Interviewer: The target is Mediator of RNA polymerase II transcription subunit 31, from leotiomyceta.

Target sequence: MTTTTTPTRFELELEFVSMLASPTYLSYLASTKILQQPQFVAYLDYLQYWTRPPYVQYLVYPVATLHVLELLQREDFRKDILNPQVVSKLAEELLEGSKRRS

Starting nanobody, numbered sequentially: EVQLVESGGGLVQAGGSLRLSCAASGFTISDVVMTWYRQAPGKEREWVAAIIPDGKTYYADSVKGRFTISRDNSKNTVYLQMNSLKPEDTAVYYCNVLIVLRGWRLADYWGQGTQVTVSS

Designer: All structures and binding outcomes here are computed rather than measured.

Interviewer: The first candidate changes the binder's isoleucine 52 to glutamate, in CDR2. What happens?

Designer: Ile52 rests against the target's Ala42 and Tyr46. Computed binding goes down, and no reliable pose emerges. A negative charge probably suits this largely nonpolar patch poorly.

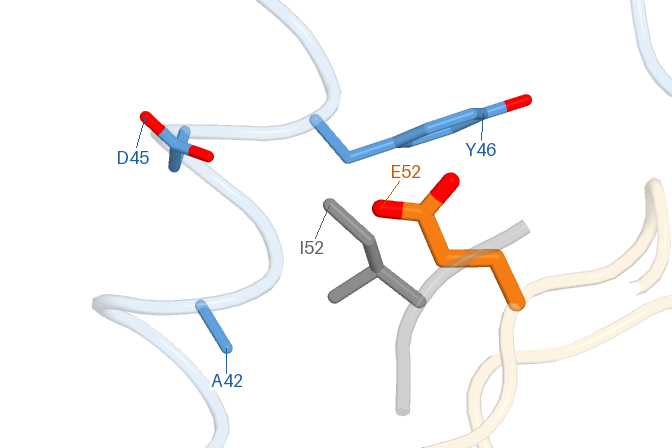
Isoleucine 52 to glutamate near target Ala42, Asp45 and Tyr46, with the old side chain gray, the new one orange and target residues blue. In every panel, a dashed line is a polar contact in that particular model; some don't hold up in repeat predictions, and the text doesn't count them.

Interviewer: What about valine 33 to proline, in CDR1?

Designer: Val33 touches the target's Gln39 and Tyr43. The modelled interaction gets much weaker, with no dependable placement. Proline may distort the backbone supporting those contacts.

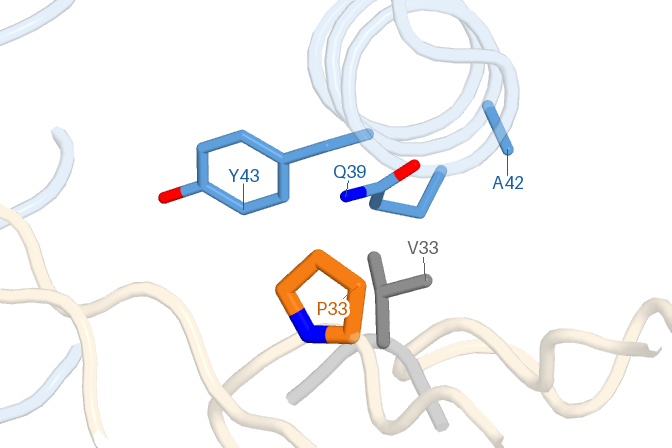
Valine 33 to proline, with target Gln39, Ala42 and Tyr43.

Interviewer: And leucine 106 to isoleucine, in CDR3?

Designer: Leu106 meets the target's hydrophobic Phe16, Ile34 and Phe40. This candidate is expected to be a stronger binder and becomes the parent. Isoleucine keeps those partners. Elsewhere, binder Pro53 gains target Arg9 and binder Asp54 gains target Tyr46, while binder Trp104 loses target Phe16. The different branching may subtly reseat the nanobody.

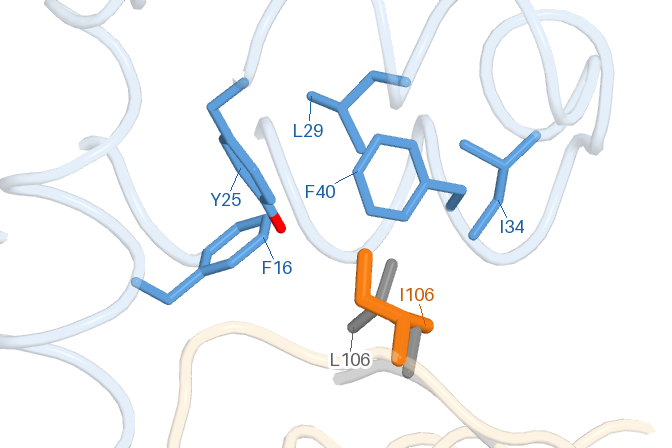
Leucine 106 to isoleucine, with target Phe16, Tyr25, Leu29, Ile34 and Phe40.

Interviewer: How does lysine 56 to tyrosine fare?

Designer: This CDR2 lysine forms a salt bridge with the target's Asp45. Computed binding drops sharply, leaving the pose uncertain. The likely cost is the charge pairing, which neutral tyrosine cannot supply.

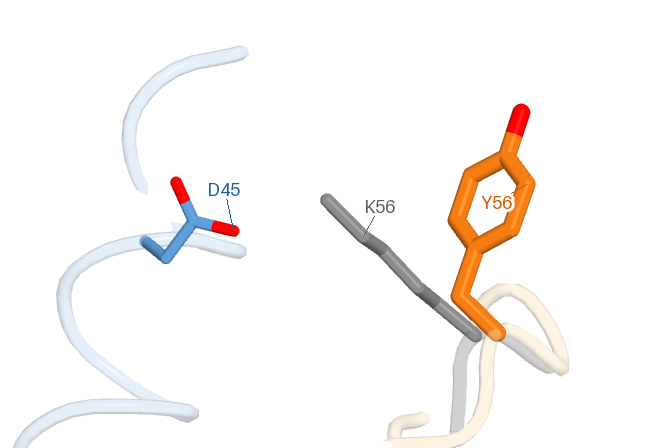
Lysine 56 to tyrosine, with target Asp45.

Interviewer: What follows from leucine 98 to valine?

Designer: Leu98, in CDR3, lies against the target's Gln39 and Phe40. The candidate is expected to be a much weaker binder and has no convincing pose. Valine is also hydrophobic, but may be too short to reach.

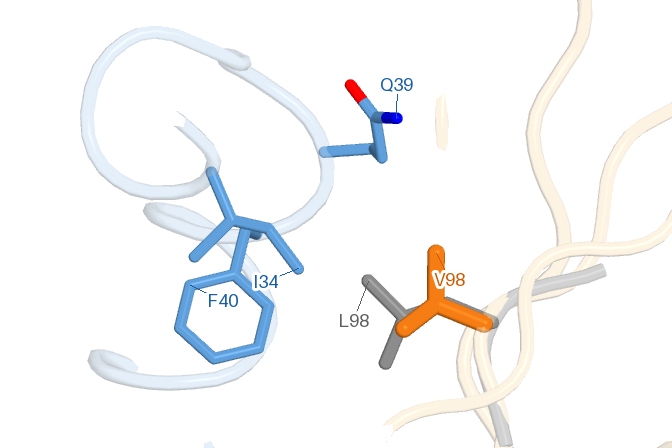
Leucine 98 to valine, with target Ile34, Gln39 and Phe40.

Interviewer: And aspartate 31 to isoleucine?

Designer: Asp31, in CDR1, leans on the target's Arg9 and forms a salt bridge with it. The modelled interaction gets far weaker, with no settled arrangement. A greasy side chain is probably a poor neighbour for that charged group.

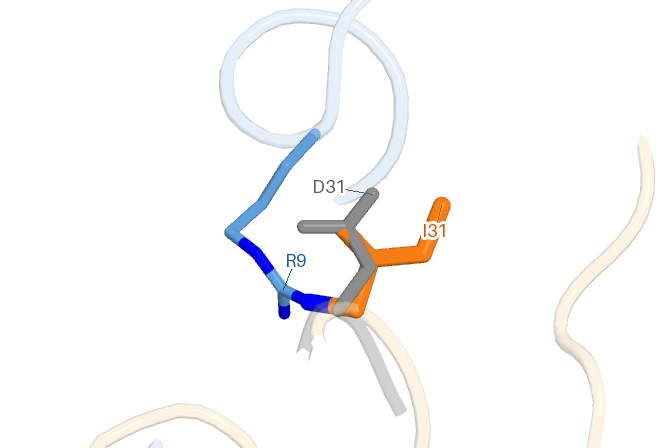
Aspartate 31 to isoleucine, with target Arg9.

Interviewer: Next come proline 53 to arginine, tyrosine 58 to glutamate and asparagine 96 to arginine, together.

Designer: In CDR2, Pro53 touches target Arg9 and Tyr46, while Tyr58 contacts target Ala42 and hydrogen-bonds to Asp45. Asn96, in CDR3, only grazes target Gln39. Computed binding goes down steeply, and no trustworthy pose results. Repulsion is plausible, with arginine near target Arg9 and glutamate near Asp45, but this candidate cannot single out a cause.

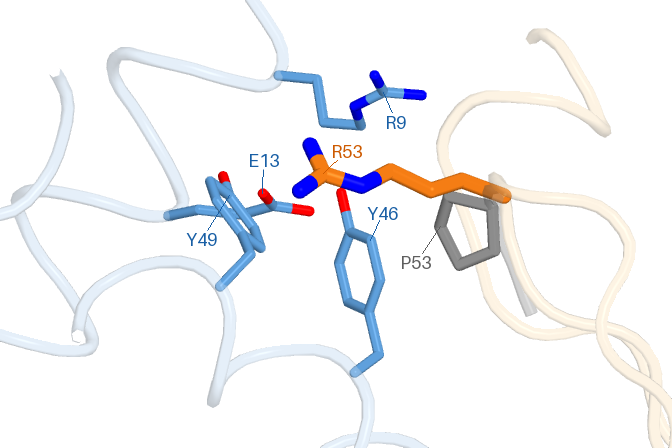
Proline 53 to arginine, laid onto the parent's pose, with target Arg9, Glu13, Tyr46 and Tyr49.

Interviewer: What does tyrosine 58 to alanine do alone?

Designer: The parent's tyrosine offers its ring to target Ala42 and a hydrogen bond to Asp45. Without it, the modelled interaction gets much weaker and the placement is unreliable. Alanine can replace neither feature, so one or both probably matter.

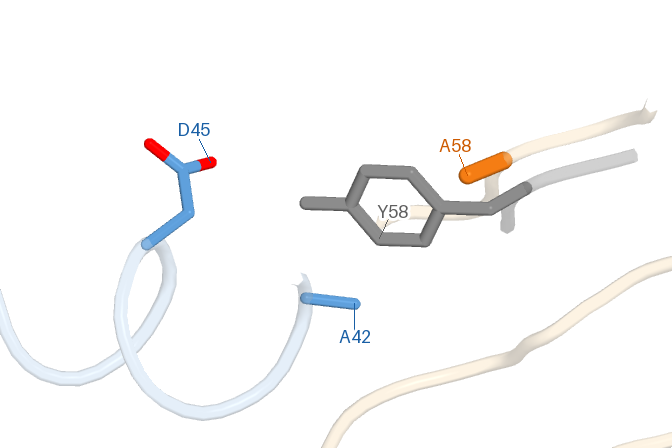
Tyrosine 58 to alanine, with target Ala42 and Asp45.

Interviewer: And proline 53 to lysine?

Designer: Pro53 sits against the target's Arg9 and Tyr46. A far weaker binder is expected, with no clear pose. Like arginine, lysine brings positive charge near Arg9 and removes a rigid ring that may shape the loop.

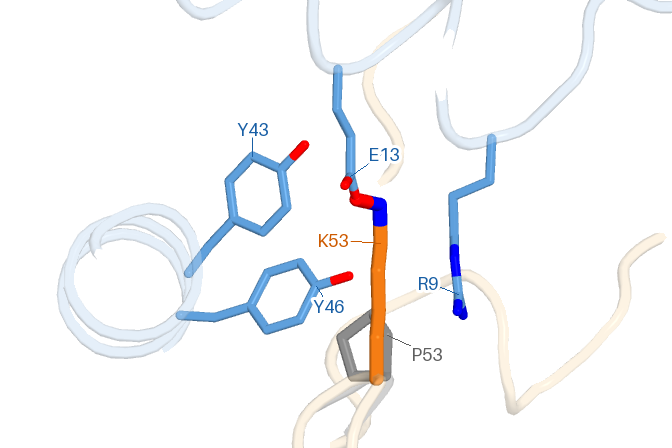
Proline 53 to lysine, with target Arg9, Glu13, Tyr43 and Tyr46.

Interviewer: How about tryptophan 104 to phenylalanine, in CDR3?

Designer: Trp104 contacts the target's Glu15, Met19 and Tyr25, and makes a backbone hydrogen bond to Tyr25. Computed binding falls a long way, and the pose is unresolved. The contacts don't show why, but keeping an aromatic ring is evidently not enough.

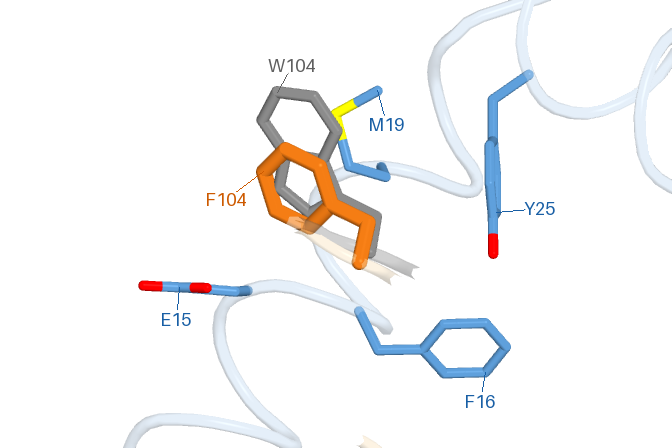
Tryptophan 104 to phenylalanine, with target Glu15, Phe16, Met19 and Tyr25.

Interviewer: What happens with leucine 98 to threonine?

Designer: The leucine lies against target Gln39 and Phe40. The modelled interaction gets far weaker, without a credible pose. Threonine is short and branched like valine, which suggests this position needs reach.

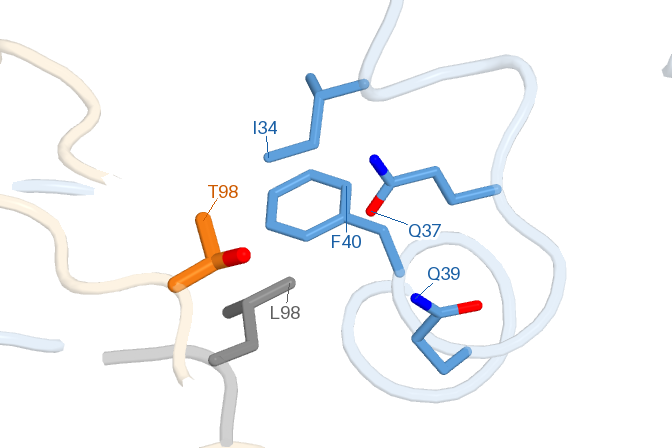
Leucine 98 to threonine, with target Ile34, Gln37, Gln39 and Phe40.

Interviewer: And aspartate 108 to asparagine?

Designer: Asp108, in CDR3, has no consistent contact with the target. This candidate is expected to be a much stronger binder, so it becomes the parent. Asn108 hydrogen-bonds to target Gln37 and Gln39. An amide can donate as well as accept hydrogen bonds, and shedding the charge may also help.

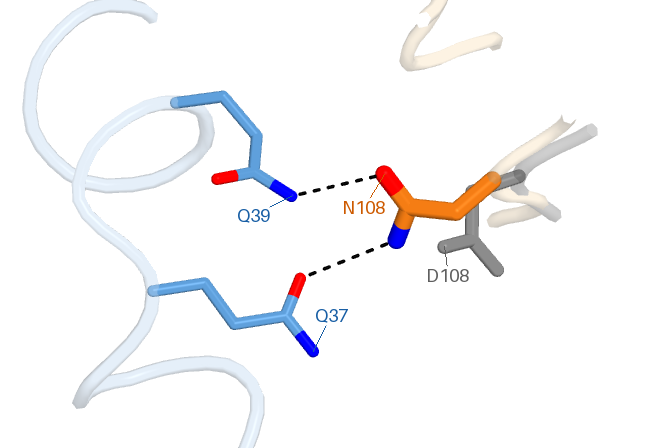
Aspartate 108 to asparagine, with target Gln37 and Gln39.

Interviewer: What about combining leucine 98 to phenylalanine, glycine 103 to alanine and tryptophan 104 to glycine?

Designer: In this parent, Leu98 touches target Gln39, Phe40 and Tyr43. The Gly103 backbone hydrogen-bonds to target Glu15, and Trp104 meets target Glu15, Met19 and Tyr25. Computed binding goes up, and all three mutations are carried forward.

Phe98 keeps leucine's partners and adds target Ile34. The tryptophan's side-chain contacts vanish, but the backbone bonds from 103 to target Glu15 and from 104 to Tyr25 survive. Binder Ile106 gains a backbone bond to target Tyr28 while leaving Phe16 and Phe40, and binder Asn108 loses its bond to target Gln37. The larger ring may fill the site while glycine lets the loop resettle, but no mutation can be credited individually.

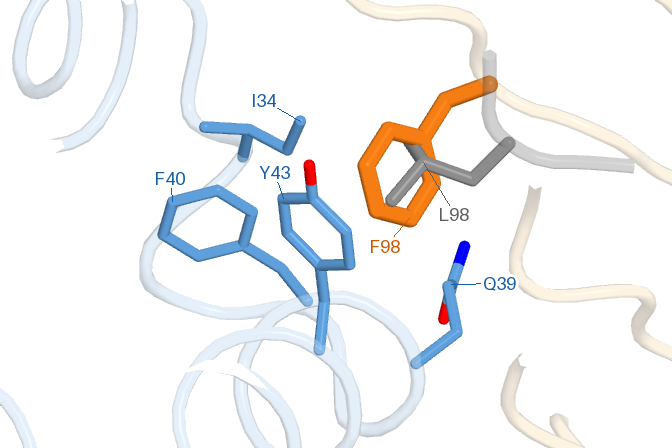
Leucine 98 to phenylalanine, with target Ile34, Gln39, Phe40 and Tyr43.

Interviewer: How does isoleucine 52 to phenylalanine compare?

Designer: Ile52 still rests on target Ala42 and Tyr46. With this mutation, the modelled interaction gets weaker. The ring adds target Tyr43, and binder Ile106 and Asn108 recover target Phe40 and Gln37, respectively. However, binder Ser30 loses its backbone bond to target Arg9, binder Val33 leaves Gln39, and binder Tyr58 leaves Ala42. The extra bulk seems to displace its neighbours.

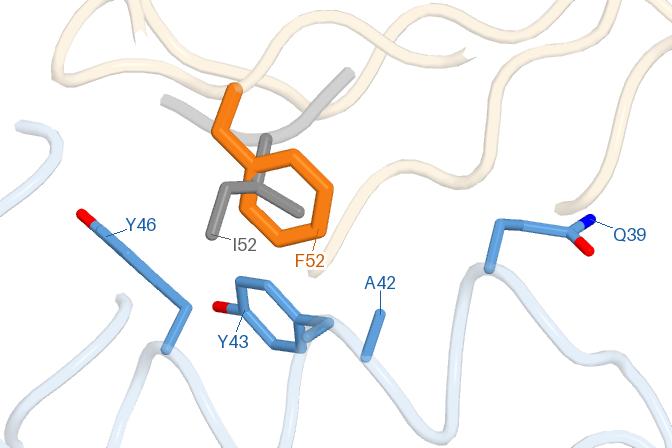
Isoleucine 52 to phenylalanine, with target Gln39, Ala42, Tyr43 and Tyr46.

Interviewer: And isoleucine 52 to threonine?

Designer: The parent's isoleucine touches that same Ala42 and Tyr46 patch. A stronger binder is expected, and this becomes the parent. Threonine keeps both contacts, although binder Asp31 loses its salt bridge to target Arg9. The contacts don't explain the gain, but a compact, uncharged residue may fit best here.

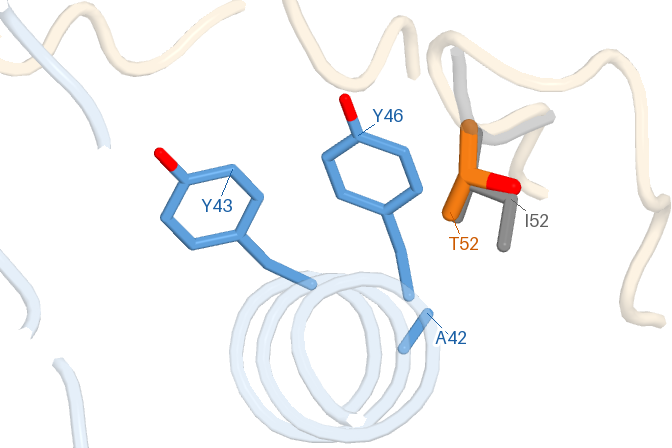
Isoleucine 52 to threonine, with target Ala42, Tyr43 and Tyr46.

Interviewer: What does alanine 103 to histidine do?

Designer: Ala103 hydrogen-bonds to target Glu15 through its backbone. Computed binding stays about the same, so the parent is retained. Histidine keeps that bond and adds no contact, suggesting the side chain matters little.

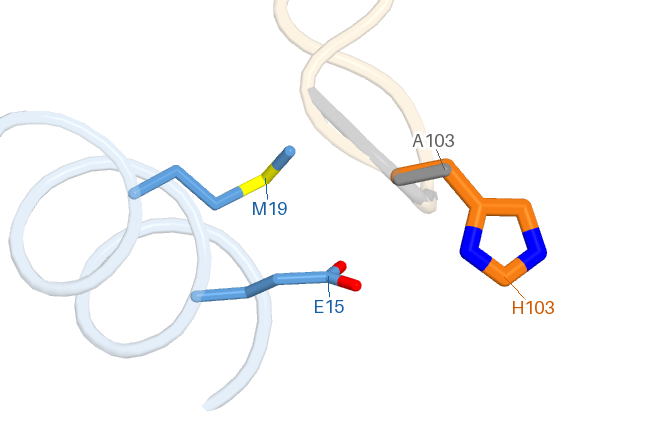
Alanine 103 to histidine, with target Glu15 and Met19.

Interviewer: Which design is best overall?

Designer: The one carrying Thr52, Phe98, Ala103, Gly104, Ile106 and Asn108. It is expected to be a much stronger binder than the starting nanobody, and its predicted interface is confident.

Its sequence is: EVQLVESGGGLVQAGGSLRLSCAASGFTISDVVMTWYRQAPGKEREWVAAITPDGKTYYADSVKGRFTISRDNSKNTVYLQMNSLKPEDTAVYYCNVFIVLRAGRIANYWGQGTQVTVSS

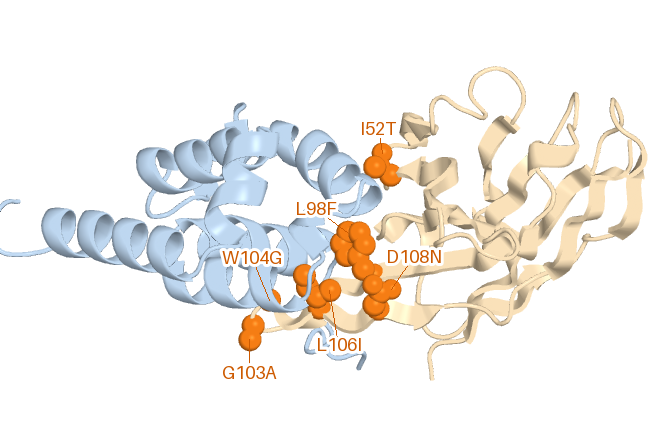
The final complex, with the target pale blue, the binder pale orange and side chains that differ from the start as orange spheres.

Interviewer: So what does this target want from a binder?

Designer: The predictions favor a large hydrophobic residue at binder position 98, against target Ile34, Gln39, Phe40 and Tyr43, with Val33 and Ile106 providing nonpolar contact nearby. They prefer asparagine to aspartate at 108, though its hydrogen bonds are not steady features of the final interface. Binder positions 103 and 104 hold target Glu15 and Tyr25 through the backbone, and can be small alongside Phe98.

Around target Ala42, Asp45 and Tyr46, they favor a compact, neutral residue at binder position 52, proline at 53, a positive charge at 56 and tyrosine at 58. Beside target Arg9, they favor keeping binder Asp31, even without its salt bridge.

In the binder, the predictions argue against short side chains at 98, bulk or negative charge at 52, positive charge at 53, proline at 33, isoleucine at 31, and phenylalanine as a simple stand-in for Trp104.